Designing a nanobody against a bacterial Rrf2 family transcriptional regulator

The target, an Rrf2 family regulator: MKLSAKARYAVRILLDLAVYQGQGPVRTADISEHTGVSVRFIEQILKPLKTAQLVESTRGASGGYVLAAKPEDISLAAIIRLIEGNLCLTHCCEDPKVCHRSPTCRSHRAWVRVTQVMEAELEGISIKDLQDDTIPGTAHGCAC

The starting nanobody: EVQLVESGGGLVQAGGSLRLSCVASGISLAKNLLAWYRQPPGNERDWVATIGRHTINYADSVKGRFTVSRDNAKNTLYLQMNSLEPEDTATYYCWDITHQIWGQGTLVTVSS

In silico complex, binder last:
Amino acid sequence: MKLSAKARYAVRILLDLAVYQGQGPVRTADISEHTGVSVRFIEQILKPLKTAQLVESTRGASGGYVLAAKPEDISLAAIIRLIEGNLCLTHCCEDPKVCHRSPTCRSHRAWVRVTQVMEAELEGISIKDLQDDTIPGTAHGCAC
Amino acid sequence: EVQLVESGGGLVQAGGSLRLSCVASGISLAKNLLAWYRQPPGNERDWVATIGRHTINYADSVKGRFTVSRDNAKNTLYLQMNSLEPEDTATYYCWDITHQIWGQGTLVTVSS
């Protein structure tokens, strides 16, 4: 099970805006340099973020993007749900009606419970927490 | 089981006021990023206002006339709409951005 590239890059882009927003709007080219995500892919990711009013754009020579919500209010859960649609680990968790055995299935209850724990953790982690680097552990094996 | 239900819409004269409510069941609104959107007849859904624990923003077209608020004890999001104009006529939706849940909408009609 893996988060999509789009979801991971959405988190990188929002974190980049949080880090640099004190210097004015951040241009797409600068986001690309900071995050290593192509400009075209950044523009694809910014579209749903702008529609949800997590970011806003400004035009002109000094234009670019800023966060439209406080970093403390932007959870990883919100970002992932916006990009992926849901956080369900299985199809039967997403829609119990896809499996006629779901009401009595012992493994279904386990996946629902694990999904709920994961949702609670992701709801508890904000862009502000990433900005402040307050999540315990090390970043071994990942360039994020 | 998780629901957002809007209420308080109706017919109002230009210059009047309405207060919309959005009541959540099955989830708590307390920590969520929430929004009001509206869909004028025959048009796309437009953003109206956003509220979070630390965020309050409004669309330019409603600043100074509309106020978004929430009551965590009642698990309810509000939109106070003052100085209503015919262009405010729309179906108003609440949206829990954090959980990606929309309400079913409440119709506001502003007559001249």
């Amino acid at each position: 099970m893996k988060l999509s590239a789009k979801a991971r890059y959405a988190v990188r882009i929002l974190l980049d805006l949080a880090v640099y927003q004190g210097q004015g709007p951040v241009r797409t080219a600068d986001i690309s340099e900071h995050t290593g995500v192509s400009v075209r892919f950044i523009e694809q990711i910014l579209k749903p973020l702008k529609t949800a009013q997590l970011v806003e754009s400004t035009r002109g020579a000094s234009g670019g993007y800023v966060l439209a919500a406080k970093p403390e209010d932007i959870s990883l859960a919100a970002i992932i749900r916006l990009i992926e649609g849901n956080l369900c680990l299985t199809h039967c968790c997403e829609d119990p009606k896809v499996c006629h055995r779901s009401p009595t299935c012992r493994s279904h209850r386990a996946w629902v419970r694990v999904t709920q724990v994961m949702e609670a953790e992701l709801e508890g982690i904000s862009i502000k927490d990433l900005q402040d680097d307050t999540i315990p552990g090390t970043a071994h094996g990942c360039a994020c | 089981e998780v629901q957002l239900v809007e209420s308080g819409g109706g017919l109002v004269q230009a210059g009047g006021s309405l207060r919309l409510s959005c009541v959540a069941s099955g989830i708590s609104l307390a920590k969520n990023l929430l929004a009001w959107y509206r869909q004028p007849p025959g048009n796309e859904r437009d953003w109206v206002a956003t509220i979070g624990r630390h965020t309050i923003n409004y669309a330019d077209s409603v600043k100074g006339r509309f106020t978004v608020s929430r009551d965590n004890a009642k698990n309810t999001l509000y939109l106070q709409m003052n100085s209503l104009e015919p262009e405010d006529t729309a179906t108003y939706y609440c949206w829990d951005i954090t959980h990606q849940i929309w309400g079913q909408g409440t119709l506001v009609t502003v007559s001249s």

The site combines helical target residues T51, A52, E72, D73, A77, A78, R81, L82 and E123 with loop residues Q53, L54, A68, A69, K70, S75 and G85. The binder's CDR2 loop lies along target A68 to D73, while its CDR3 reaches target R81. Numbering is sequential along each chain and follows no antibody scheme. All structures and outcomes here are predictions, with no measurements behind them.

1. Binder G52, in CDR2, only grazes target D73. Is the G52I design better, worse or tied with the start? Far worse, by prediction, and no reliable pose emerges. Isoleucine may crowd the loop or forbid a backbone shape that glycine allows.

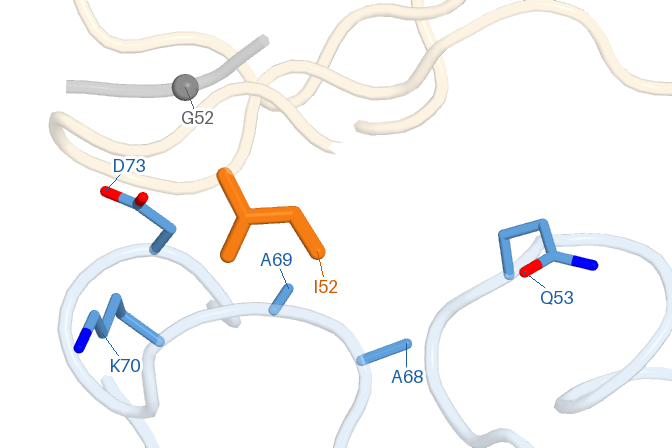
G52I, overlaid on the earlier pose, with the old residue gray, the new one orange and target Q53, A68, A69, K70 and D73 blue. Each close-up shows one of several predicted models, with close polar atoms joined by dashes; the text goes by what most predictions agree on, which may be fewer bonds.

2. Binder H54, in CDR2, rests against target K70, E72 and D73, and hydrogen-bonds to D73 through backbone and side chain. Would H54D be worth adopting? No, predicted binding falls steeply. The binder cannot be placed with confidence, plausibly because aspartate puts a negative charge beside two target acids.

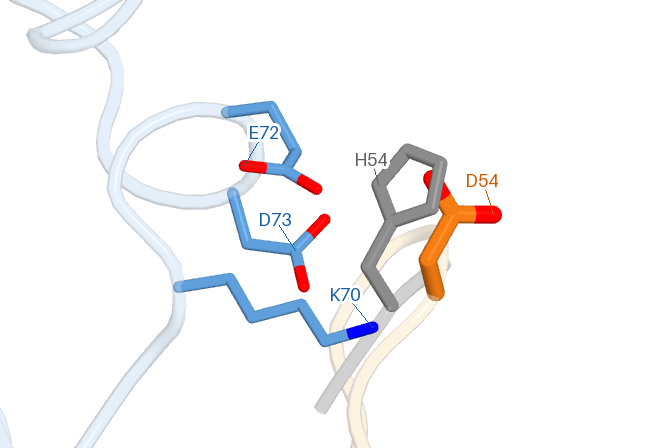
H54D with target K70, E72 and D73.

3. Binder H99, in CDR3, lies against target R81 and hydrogen-bonds to target E123. Would you keep H99E or drop it? Drop it; modelled binding suffers badly, and the pose is uncertain. Glutamate could pair with R81, but repulsion from E123 may outweigh that.

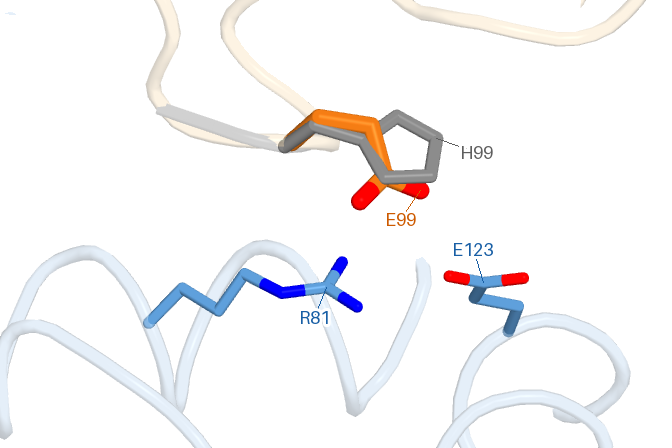
H99E, overlaid on the earlier pose, with target R81 and E123.

4. Binder Q100, in CDR3, touches target R81 and L82. Does Q100H make a better or a worse binder? A better one, as computed, and it becomes the working design. Histidine keeps the R81 contact and gives up L82. Its flat ring may suit the arginine, though the contacts alone do not explain the gain.

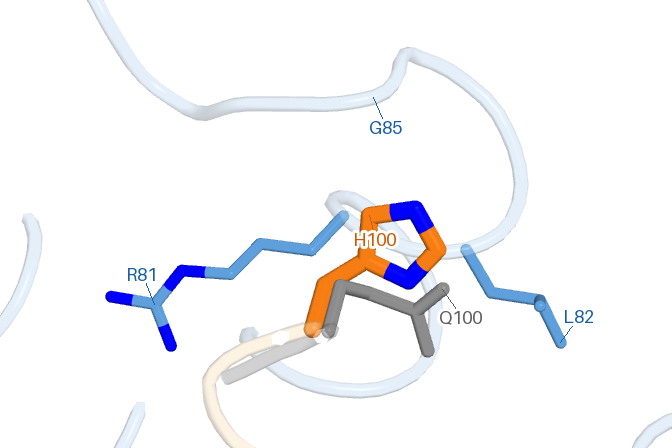
Q100H with target R81, L82 and G85.

5. Binder T55, in CDR2, packs against target A69, hydrogen-bonds to the backbone of target K70, and bonds to target D73 through both backbone and side chain. Would the working design bind better or worse after T55I? Much worse, the prediction says, and no dependable pose remains. Isoleucine is branched like threonine but is larger and has no hydroxyl, so it probably cannot serve these polar partners.

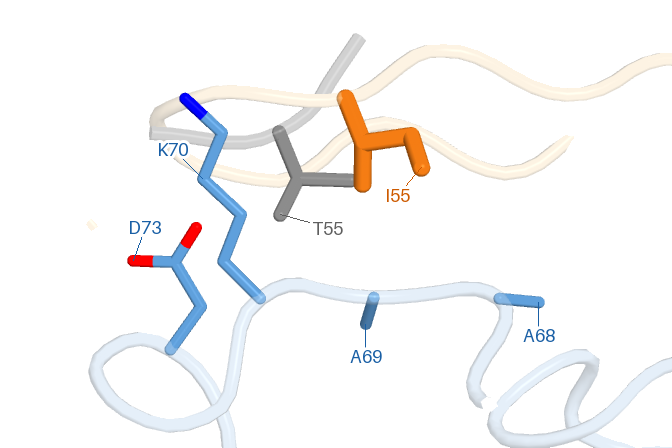
T55I with target A68, A69, K70 and D73.

6. Binder R53, in CDR2, hydrogen-bonds to target D73 through its backbone. Would you expect R53Q to destabilise the complex? No, the complex is predicted to be more stable, and the swap joins Q100H in the working design. Glutamine makes the same backbone bond, so the contacts leave the improvement unexplained. Despite the nearby acid, the arginine has no modelled salt bridge to lose.

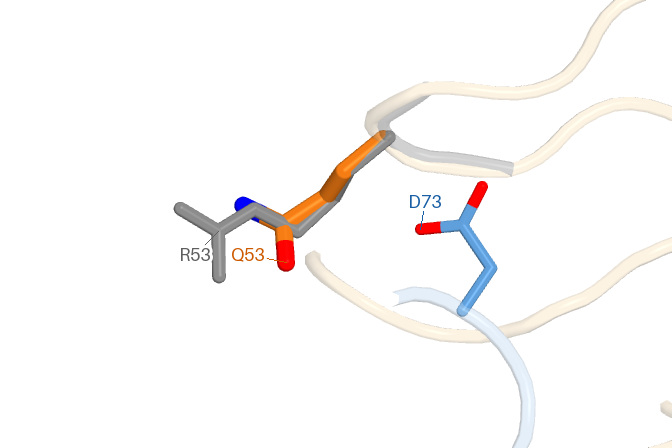
Binder R53Q with target D73.

7. Binder T50, in CDR2, makes only glancing contact with target Q53. Is T50Y better, worse or a tie? Far worse in predicted binding, with no trustworthy pose. A large aromatic ring may not fit where the small threonine sits.

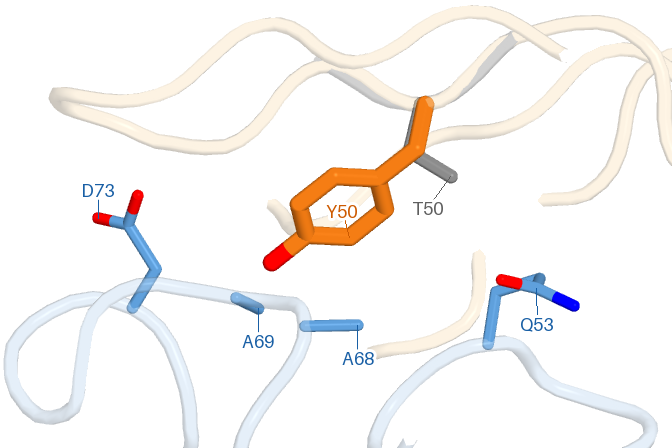
T50Y, overlaid on the earlier pose, with target Q53, A68, A69 and D73.

8. Binder T55 still engages target A69, K70 and D73. If T55Q were adopted, would it be worth keeping? No, computed binding declines sharply. Glutamine touches A69 and K70 and keeps the bond to the K70 backbone, but loses both bonds to D73. Binder H54 also trades its packing against K70 for a backbone hydrogen bond. The longer side chain, although polar, seems to lack the geometry for D73.

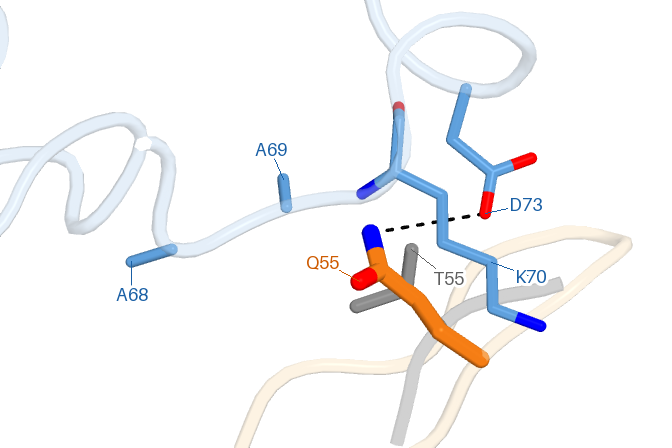
T55Q with target A68, A69, K70 and D73.

9. T55A trims the same binder threonine, with its contacts to target A69, K70 and D73, to a methyl group. Keep it or drop it? Drop it; expected binding is far weaker. Alanine touches K70 and keeps its backbone bond to D73, but the A69 contact and the other hydrogen bonds go, as does the packing of binder H54 against K70. The missing hydroxyl is probably part of the cost.

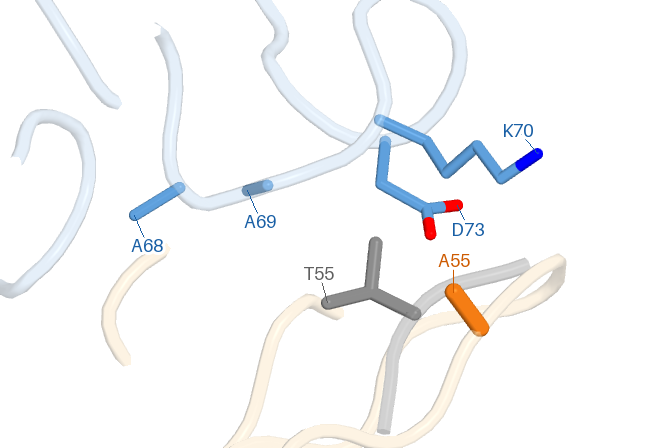
T55A with target A68, A69, K70 and D73.

10. Binder T98, in CDR3, makes a backbone hydrogen bond to target R81. Does T98K give a better or a worse binder? A far worse one, by prediction, and its placement is unresolved. Lysine adds length and positive charge near the arginine, and either could unsettle the loop.

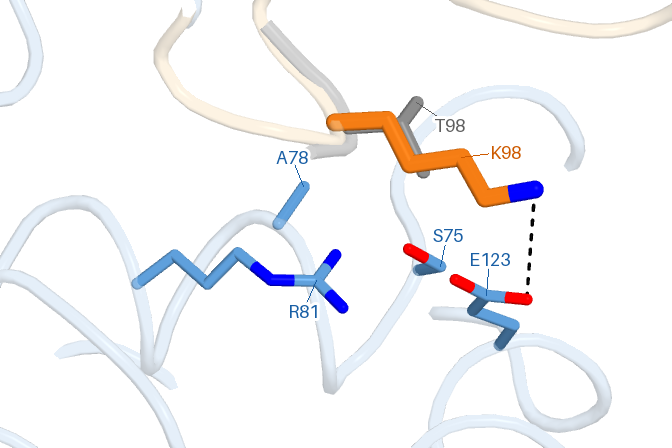
T98K with target S75, A78, R81 and E123.

11. T55S keeps the hydroxyl but removes the methyl of the binder threonine that contacts target A69, K70 and D73. Would binding be better or worse? Much worse, as modelled. Serine keeps both bonds to D73 and touches K70, and binder H54 gains a backbone bond to K70. However, position 55 loses its A69 packing and its bond to the K70 backbone, suggesting that the methyl both fills space and orients the hydroxyl.

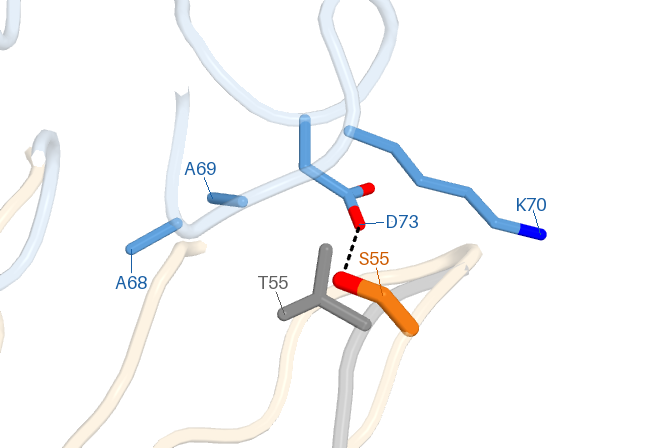
T55S with target A68, A69, K70 and D73.

12. Binder Q53 holds target D73 by a backbone hydrogen bond. Would you expect Q53Y to destabilise the complex? Yes, the predicted loss is large, and no convincing pose is found. Since glutamine outperforms both arginine and tyrosine, this position may prefer a neutral side chain of modest bulk.

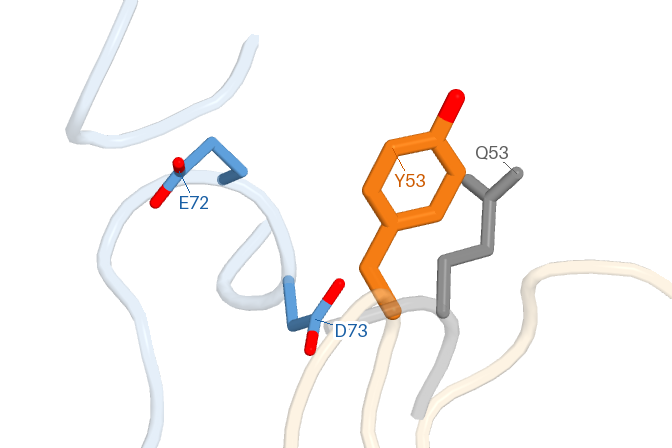
Binder Q53Y, overlaid on the earlier pose, with target E72 and D73.

13. Binder N32, in CDR1, has no lasting contact with the target. Is N32S better, worse or a tie? Better in predicted binding, so the working design takes it on. Serine makes no consistent contact either, and binder H99 stops packing against target E123. Neither fact explains the gain, which might come indirectly from loop shape.

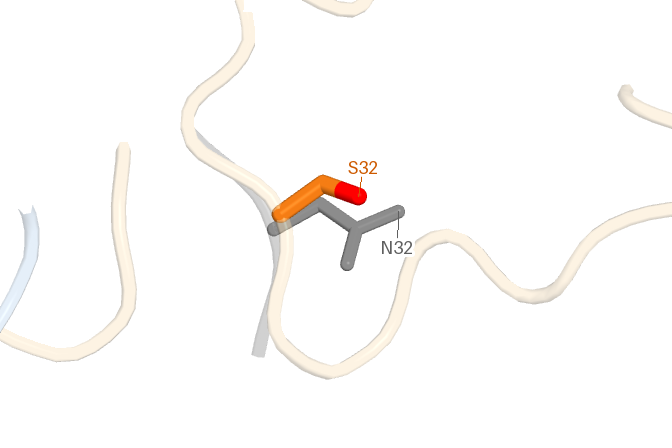
N32S, with no target residue near enough to be drawn.

14. Binder N57, in CDR2, hydrogen-bonds to the backbone of target A68. Would N57L be worth adopting? No, computed binding drops a long way. Leucine rests against A68 but makes no hydrogen bond. The two side chains are similar in size, so the amide is probably what matters.

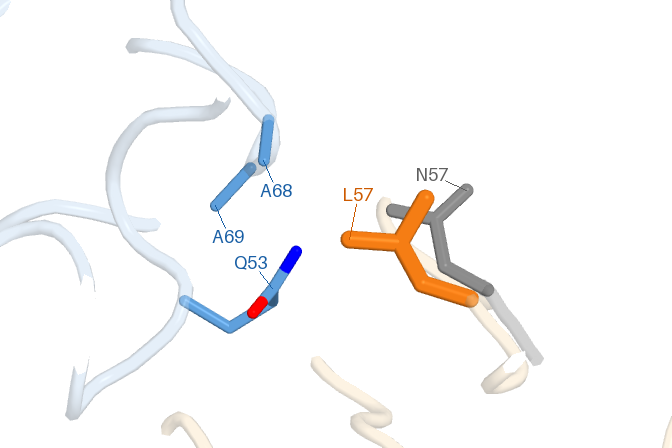
N57L with target Q53, A68 and A69.

15. T55D puts a carboxylate where binder T55 meets target A69, K70 and D73. Would you keep it or drop it? Drop it; predicted binding suffers greatly. Aspartate only touches K70, with all of threonine's hydrogen bonds gone, and binder H54 loses its K70 packing. Repulsion from D73 and the lack of a side-chain hydrogen-bond donor are likely causes.

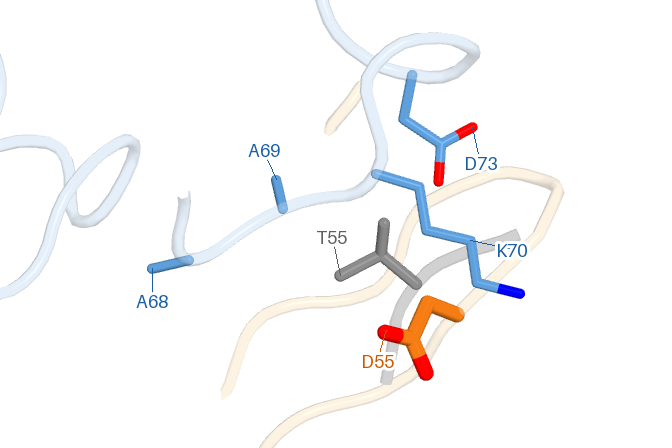
T55D with target A68, A69, K70 and D73.

The best design carries N32S, R53Q and Q100H. It is predicted to bind far better than the start, with a confidently modelled interface.

Its sequence: EVQLVESGGGLVQAGGSLRLSCVASGISLAKSLLAWYRQPPGNERDWVATIGQHTINYADSVKGRFTVSRDNAKNTLYLQMNSLEPEDTATYYCWDITHHIWGQGTLVTVSS

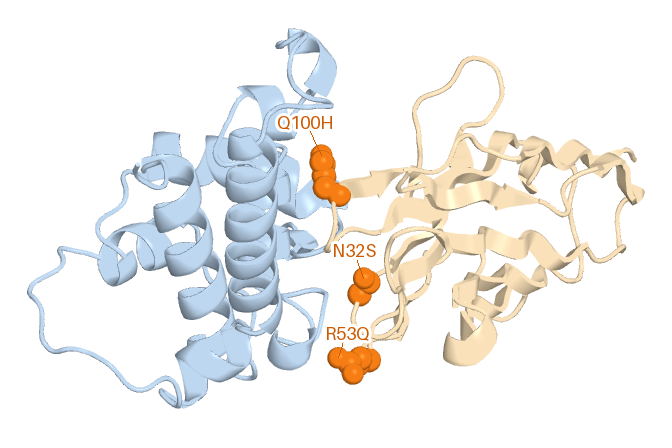
The whole final complex, with the target pale blue, the binder pale orange and the side chains that differ from the start as orange spheres.

The predictions favor a CDR2 that grips target D73 through the backbones of binder residues 53 to 55 and the side chains of H54 and T55. At binder position 55, threonine far outdoes isoleucine, glutamine, alanine, serine and aspartate, apparently by offering a hydroxyl and a methyl in little space. Nearby, the binder does best with glutamine at 53, asparagine at 57 to meet the target backbone, and small residues at 50 and 52.

Around target R81, the predictions favor binder T98 and H100, with histidine over glutamate at 99. Serine at binder position 32 helps without steady contact. Binder L33, Y37, W47 and W95 also meet the target, but their importance is untested. The swaps to avoid, by prediction, are acids near target E72, D73 or E123, lysine at binder 98 beside target R81, bulky side chains at binder 50, 52 or 53, and nonpolar replacements for the hydrogen-bonding side chains at binder 55 and 57.